The surface that the binder covers on this ArsR/SmtB family transcription factor from Corynebacterium diphtheriae is built from helices, strands and adjoining loops. It mixes small nonpolar patches with hydrogen-bonding groups and basic side chains. The binder, a 69-residue miniprotein, lays its first two helices against it.

Target sequence: MSICNDGAMSTPEPLQCITIPVAMPSADLVRRQSLVFKALGDPNRLTLMYLVASAYPATICVCDLTAALDLQQPTVSHHLRVLVDTGLLQREKRGNWVHYSLMPGAWEIVRAVQAVQTTQAT

Starting binder: SSRRKEKMNFYEKLLDELDDEGIELNEEDYKELEEMWEEFMEEEDEDLEEAMKKFKEKFDKFAERKKAQ

Predicted starting complex, target first:
């Protein structure tokens, strides 16, 4: 998809064409991607993403995540399963303990969300 | 504490078993689990293995109700 400023060619600045290099994804990919944003549209799940990101490069256990939220473990575990099922978090057993970390693509999403926030924080 | 972390880990294992059976839980189901969890965490004076046994019995009854639906 390309976006051009054709209507502004009579102004003093040179014509600028902004190309957005987006190949059209399949309908199935768009649907899966929409589920990612639905998962992040919950304040508790977004907070969990930030908490897991802040532990990078270390992983973080469910007990530390629960302690950081004013929620009971079943609710936190539900949120974490949603994030794992959408491909944002990775769940790993280390012996008898369960740990979470970001999937690679999720890091870029957290940074993008922060970029929106920083344009409003003055 | 080690006791709190062991209870938390035990819950995760039970939830994994439920998920392996293909049982989907809705928001009301998680609220019911919160009530069971609060009782489980309040059992501070009981032997840990006995507390886990009691919790598992309640969890298994919950799981059977979900399978019947």

Binder helix 1 reaches from the target's Cys63 and Trp97, past Gln73 and Ser77, to Arg81, Arg91 and Lys93. Helix 2 lies along the target's Gln72, Pro74, Thr75 and His78. Each mutant is made from, and compared with, the best design so far, called the template. All structures and changes in binding described here come from computation, not measurement.

The first mutant is K5E/E38S. The binder's Lys5, in helix 1, rests on the target's Trp97, while Glu38, in helix 2, grazes Gln72. Relative to the template, K5E/E38S leaves the predicted association about the same, and it is not kept. The binder settles into a different pose, in which Glu5 has no lasting contact and Ser38 hydrogen-bonds to Gln72. The contact gained may offset the one lost.

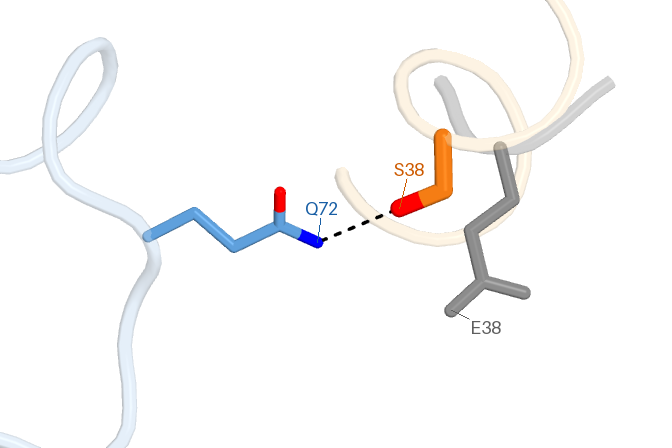
E38S beside the target's Gln72, with the old binder laid onto the new pose; in close-ups the old side chain is gray, the new one orange and target residues blue. Throughout, dashed lines are the polar contacts of just the one model drawn; the discussion ignores those that don't recur across predictions.

In K5Q/M8A, Lys5 changes again, along with Met8, which lies against the target's Cys63, Thr66 and Gln73. The way I read the prediction, K5Q/M8A is a gain for binding, and it becomes the template. Gln5 touches Cys63 as well as Trp97. Ala8 gives up the packing with Thr66 and Gln73 but keeps Cys63 and its own backbone hydrogen bond to Gln73. A smaller side chain may let helix 1 seat more comfortably, though the credit belongs to the pair.

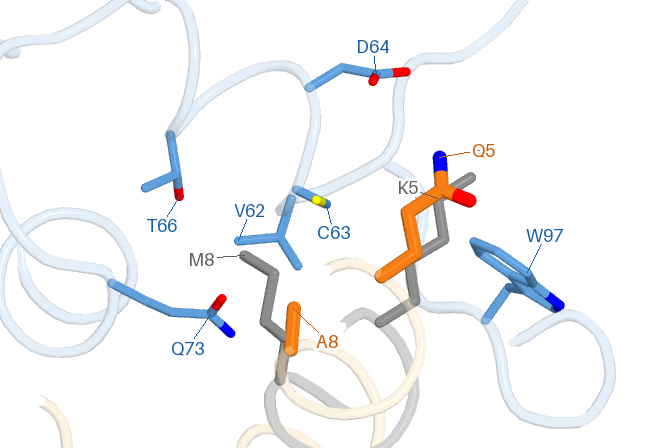
M8A and K5Q among the target's Cys63, Thr66, Gln73 and Trp97.

K31D/E34D alters helix 2, where Lys31 has no stable partner on the target and Glu34 meets Gln72 and Pro74 while hydrogen-bonding to Thr75. What K31D/E34D does to predicted binding is strengthen it greatly, and both substitutions are carried forward. Asp34 keeps Gln72 and the Thr75 bond and adds a hydrogen bond to the Thr75 backbone. Nearby, the binder's Tyr30 gains contact with Pro74, while its Trp37 loses a hydrogen bond to Gln72. The shorter carboxylate plausibly suits the start of this target helix, where backbone amides lack partners, although the charge reversal at position 31 may also contribute.

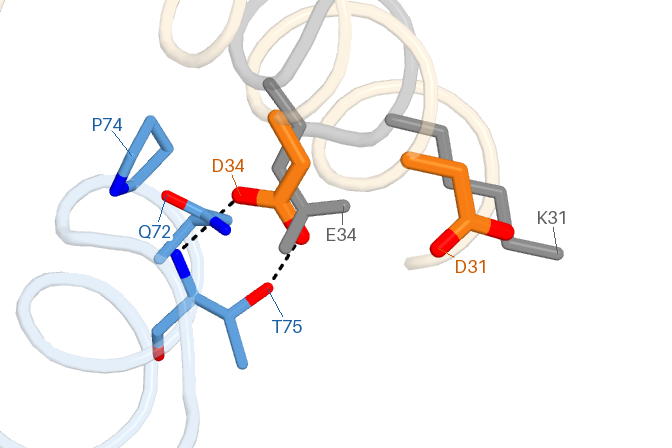
E34D and K31D with the target's Gln72, Pro74 and Thr75.

E12D/E27T shortens a glutamate in each helix. Glu12 sits against the target's Val62 and Val98, hydrogen-bonds to Gln73 and Ser77, and forms a salt bridge with Arg91; Glu27 only brushes His78. Relative to the template, E12D/E27T greatly weakens the predicted association and is discarded. No reliable bound arrangement emerges, so the new contacts are unknown. Aspartate keeps the charge at position 12, which suggests that reach matters there, if Thr27 is not to blame.

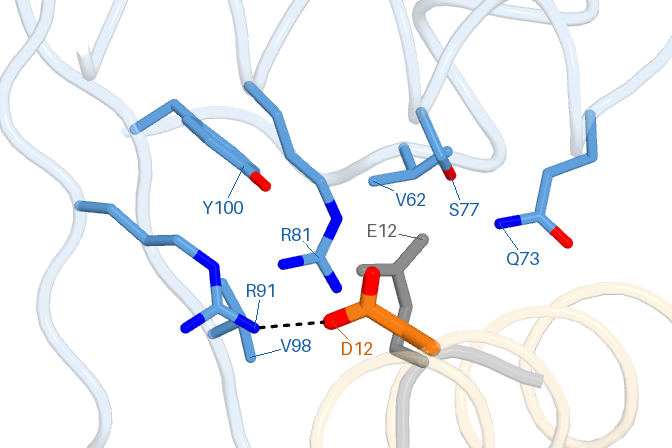
E12D among the target's Val62, Gln73, Ser77, Arg91 and Val98.

L33K/E38V replaces Leu33, which leans on the target's Pro74, and Glu38, which in this template lies against Gln72 and hydrogen-bonds to it. As I see it, L33K/E38V is a large predicted loss for binding, and the template stands. The mutant cannot be placed on the target with confidence. A charged lysine is probably a poor neighbor for the proline ring, and a valine side chain cannot hydrogen-bond; either could be responsible.

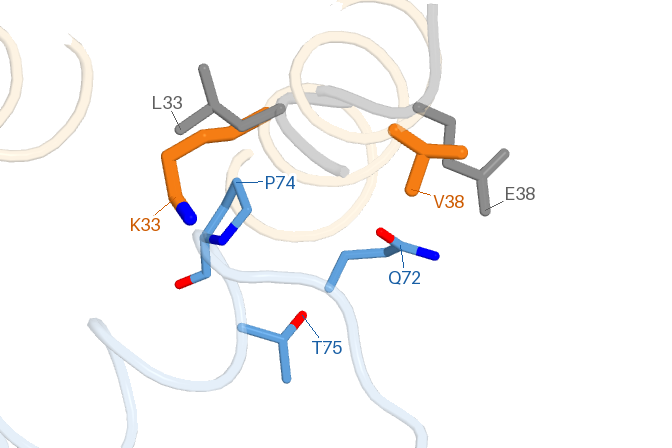
L33K and E38V laid onto the template's pose, near the target's Gln72, Pro74 and Thr75.

E12Y/E27L returns to Glu12, with its polar links to the target's Gln73, Ser77 and Arg91, and to Glu27 at the edge of His78. What E12Y/E27L does to computed binding is weaken it severely, so it is dropped. The bound geometry is too uncertain to yield contacts. Tyrosine is bulky and neutral, and presumably cannot fill the glutamate's role beside Arg91, though Leu27 may share in the loss.

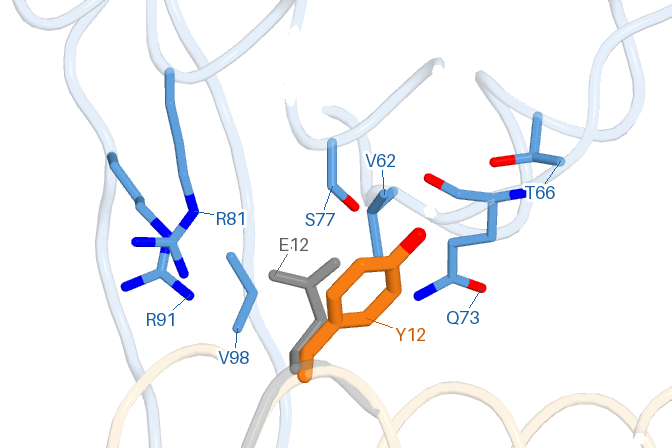
E12Y laid onto the template's pose, among the target's Val62, Gln73, Ser77 and Arg91.

Y30F/E38N removes the hydroxyl from Tyr30, which covers the target's Pro74 and His78, and exchanges Glu38, the partner of Gln72, for a shorter amide. Relative to the template, Y30F/E38N does not appreciably alter the predicted association, and it is not adopted. Phe30 keeps the tyrosine's contacts, whereas Asn38 scarcely reaches Gln72. The simplest reading is that the ring does the work at position 30 and that the hydrogen bond from position 38 is dispensable.

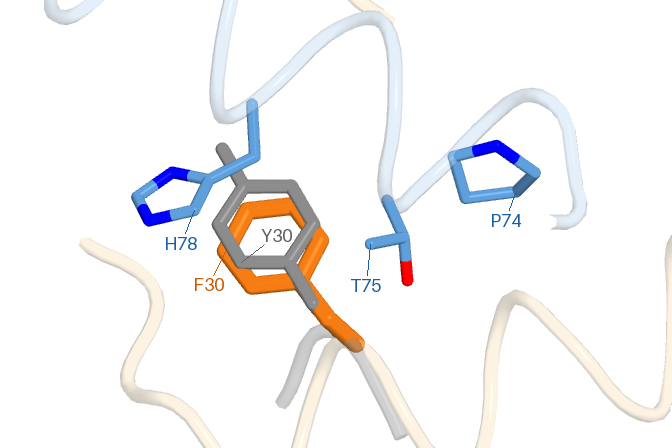
Y30F beside the target's Pro74, Thr75 and His78.

D19E/E27M lengthens Asp19, which forms a salt bridge from helix 1 to the target's Arg81, and replaces Glu27, in glancing contact with His78. To my eye, D19E/E27M is a non-event for predicted binding, and the template stays. Glu19 preserves the bridge and also lies against the arginine, while Met27 remains marginal at His78. A flexible arginine can apparently accommodate an acid of either length.

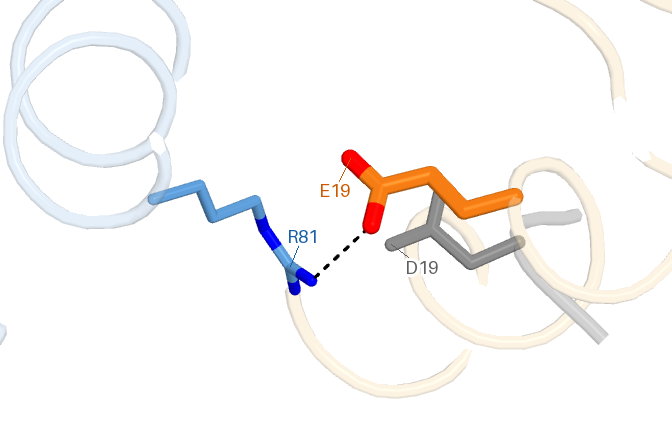
D19E beside the target's Arg81.

D34E/E38K changes Asp34, which hydrogen-bonds to the side chain and backbone of the target's Thr75, and Glu38, which bonds to Gln72. What D34E/E38K does to modelled binding is weaken it, and it is set aside. Glu34 misses the backbone bond, and Lys38 touches Gln72 without bonding to it. The binder's Tyr30 leaves Pro74 and its Trp37 regains the Gln72 hydrogen bond. This reverses the contact changes seen with K31D/E34D, supporting a preference for aspartate at position 34.

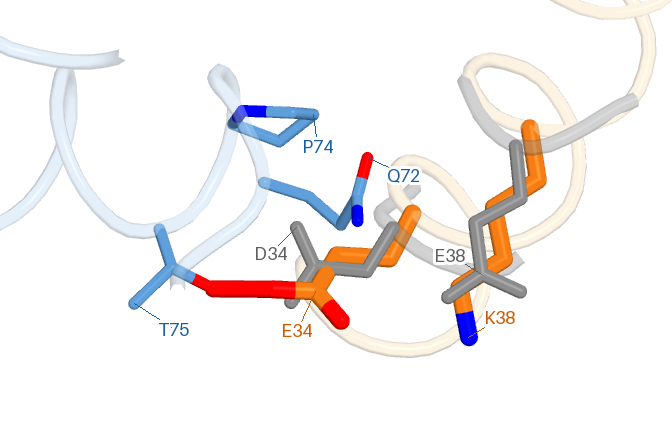
D34E and E38K with the target's Gln72, Pro74 and Thr75.

R4E/D34E pairs the same substitution at the Thr75 contact with a charge reversal at Arg4, which skims the target's Cys63 from helix 1. Relative to the template, R4E/D34E greatly weakens the predicted association and is not kept. Glu34 touches Pro74, but the Thr75 backbone bond and the contact of Tyr30 with Pro74 disappear again, a likely shared cause. Glu4 still skims Cys63, and the contacts do not explain why this loss is larger.

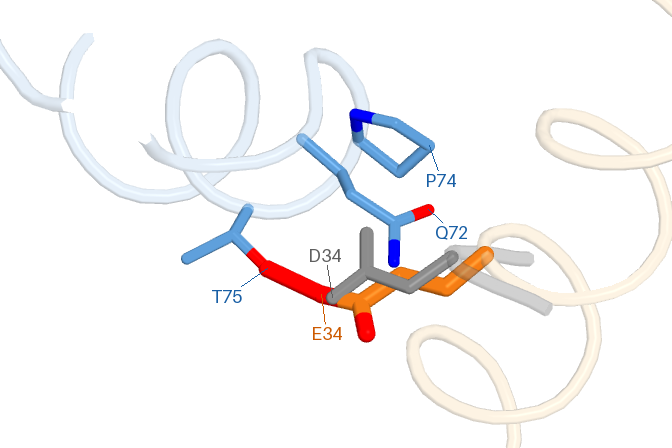
D34E beside the target's Gln72, Pro74 and Thr75.

Q5A/E12T trims Gln5, which touches the target's Cys63 and Trp97, and Glu12, which links Gln73, Ser77 and Arg91. The way I see it, Q5A/E12T is a loss for computed binding, and the template is retained. Ala5 keeps only Trp97. Thr12 holds Gln73 and Val98 but not Val62, Ser77 or Arg91, and the binder's Asp16 loses its salt bridge to Lys93. A short, neutral side chain seems to do only part of the glutamate's job, though Ala5 may cost something too.

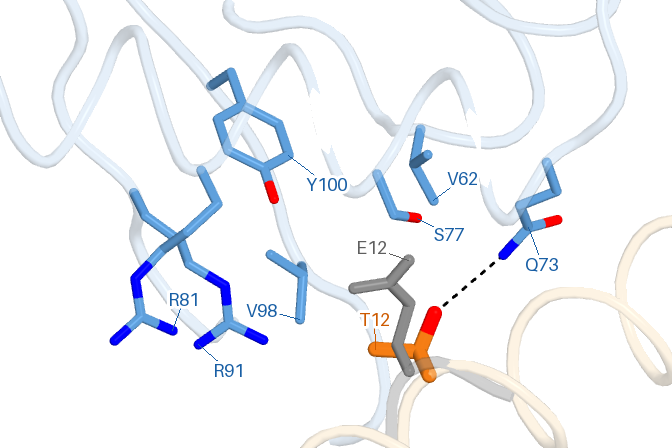
E12T among the target's Val62, Gln73, Ser77, Arg91 and Val98.

L15M/D20E falls in helix 1, where Leu15 rests against the target's Arg81 and Asp20 makes no consistent contact. What L15M/D20E does to predicted binding is strengthen it, and this mutant becomes the template. Neither Met15 nor Glu20 engages the target steadily, so the contacts leave the gain unexplained. Glutamate generally favors helices more than aspartate does, which is one possible contribution.

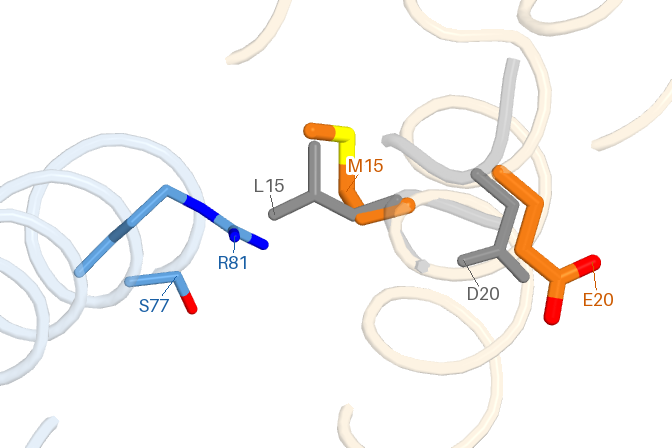
L15M and D20E with the target's Ser77 and Arg81.

Y11M/E38Q replaces Tyr11, which lies over the target's Gln73 and Pro74 from helix 1, and Glu38, now only just in reach of Gln72. On my reading, Y11M/E38Q is a predicted loss for binding, and it goes no further. Both new residues keep the old partners, and Met15 gains Pro74. However, the binder's Gln5 and Ala8 part from Cys63, and its Asp19 loses the bridge to Arg81. The aromatic ring may help set the position of the whole helix.

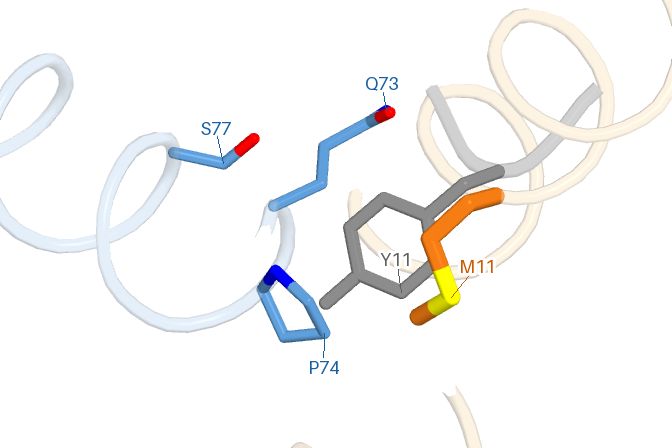
Y11M beside the target's Gln73, Pro74 and Ser77.

E27D/Y30Q changes Glu27, which in this template hydrogen-bonds to the target's His78, and Tyr30, which spans Pro74 and His78. Relative to the template, E27D/Y30Q weakens the modelled association and is dropped. Asp27 has no lasting contact, and Gln30 keeps only His78. Farther away, the binder's Ala8 leaves Cys63 and its Ser1 meets Trp97. Since phenylalanine at 30 and methionine at 27 are tolerated in earlier mutants, the missing ring is the likelier cause.

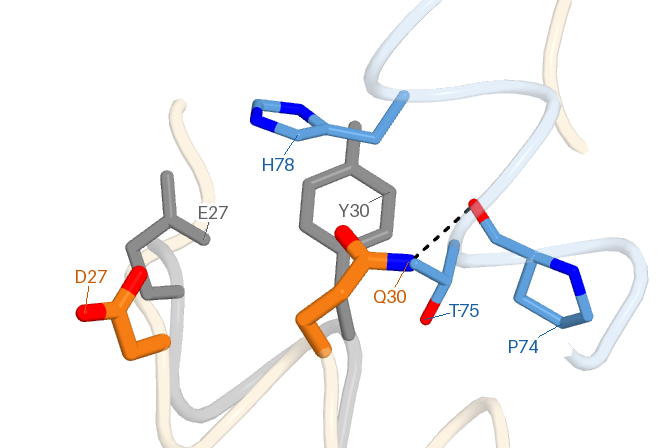
Y30Q and E27D with the target's Pro74, Thr75 and His78.

E38Q/E43D alters Glu38, at the fringe of the target's Gln72, and Glu43, a binder loop residue with no regular target partner. As I see it, E38Q/E43D is a non-event for predicted binding, and the template is unchanged. Neither new side chain holds a contact. The apparent tolerance of Gln38 here points to Y11M as the source of the loss in Y11M/E38Q.

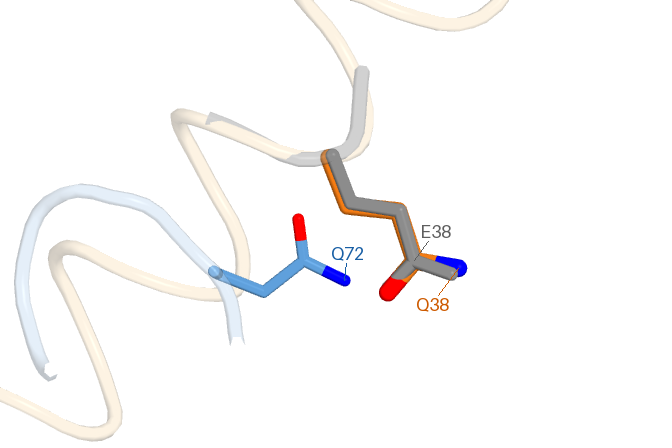
E38Q near the target's Gln72.

E27R/E38R reverses the charges of Glu27, bonded to the target's His78, and Glu38, loosely beside Gln72. What E27R/E38R does to computed binding is weaken it sharply, and it is discarded. The binder takes a different pose, with Arg27 hydrogen-bonded to the backbone of the target's Asp70 and Arg38 hardly meeting Gln72. Added positive charge may be unwelcome near this partly basic surface, but the two substitutions cannot be separated.

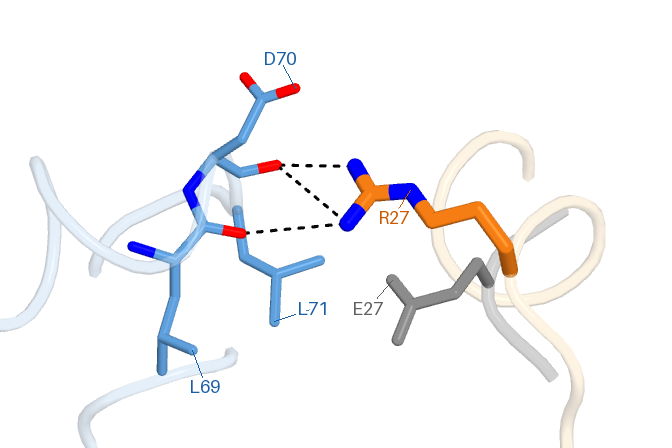
E27R near the target's Leu69, Asp70 and Leu71, with the old binder laid onto the new pose.

Y11R/K13W exchanges Tyr11, on the target's Gln73 and Pro74, and Lys13, a helix 1 residue without a persistent contact. The way I read it, Y11R/K13W is a large loss for predicted binding, and the template stands. The complex is too uncertain to assign contacts. The result fits a need for the ring at position 11, although the bulky Trp13 could also interfere.

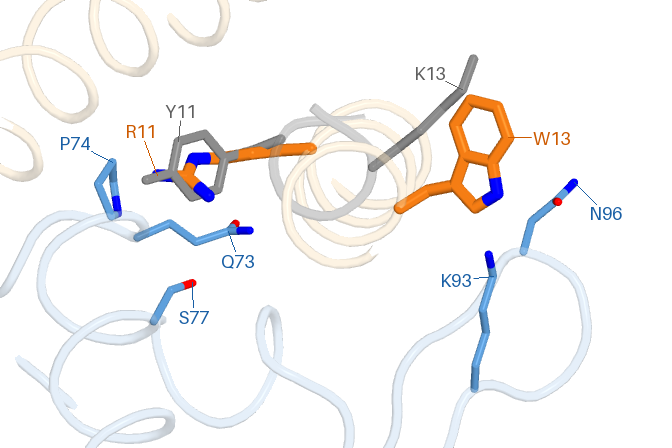
Y11R and K13W laid onto the template's pose, with the target's Gln73, Pro74, Ser77, Lys93 and Asn96.

The best design overall carries K5Q/M8A/L15M/D20E/K31D/E34D. It is predicted to bind far better than the starting binder, and its interface is modelled with confidence.

Final binder: SSRRQEKANFYEKLMDELDEEGIELNEEDYDELDEMWEEFMEEEDEDLEEAMKKFKEKFDKFAERKKAQ

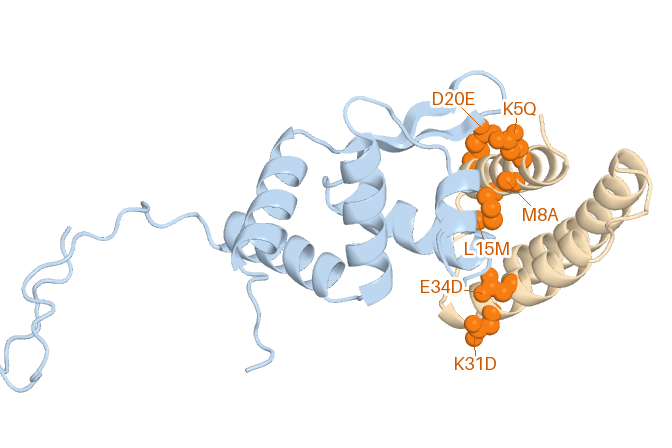
The whole final complex, with the target pale blue, the binder pale orange and the side chains that differ from the start as orange spheres.

Against this target, the predictions favor acids of well-matched length. Glutamate at binder position 12 reaches the target's Gln73, Ser77 and Arg91, while aspartate at 34 engages both the side chain and the backbone of Thr75. The binder's Asp16, never varied, pairs with Arg91 and Lys93, and either acid at 19 serves Arg81. Around the target's Pro74, the predictions favor aromatic and nonpolar side chains: tyrosine at 11, tyrosine or phenylalanine at 30 and leucine at 33, alongside the untested Trp37. Glutamine at 5 with alanine at 8 suits the patch at Cys63 and Trp97, and methionine at 15 with glutamate at 20 is favored without evident contacts.

Binder positions 27 and 38 accept some neutral replacements. The changes to avoid, each judged from paired substitutions, are shortening or neutralizing Glu12, lengthening Asp34, removing the rings at 11 and 30, and adding positive charge beside the target's Pro74 or along the contact face of helix 2.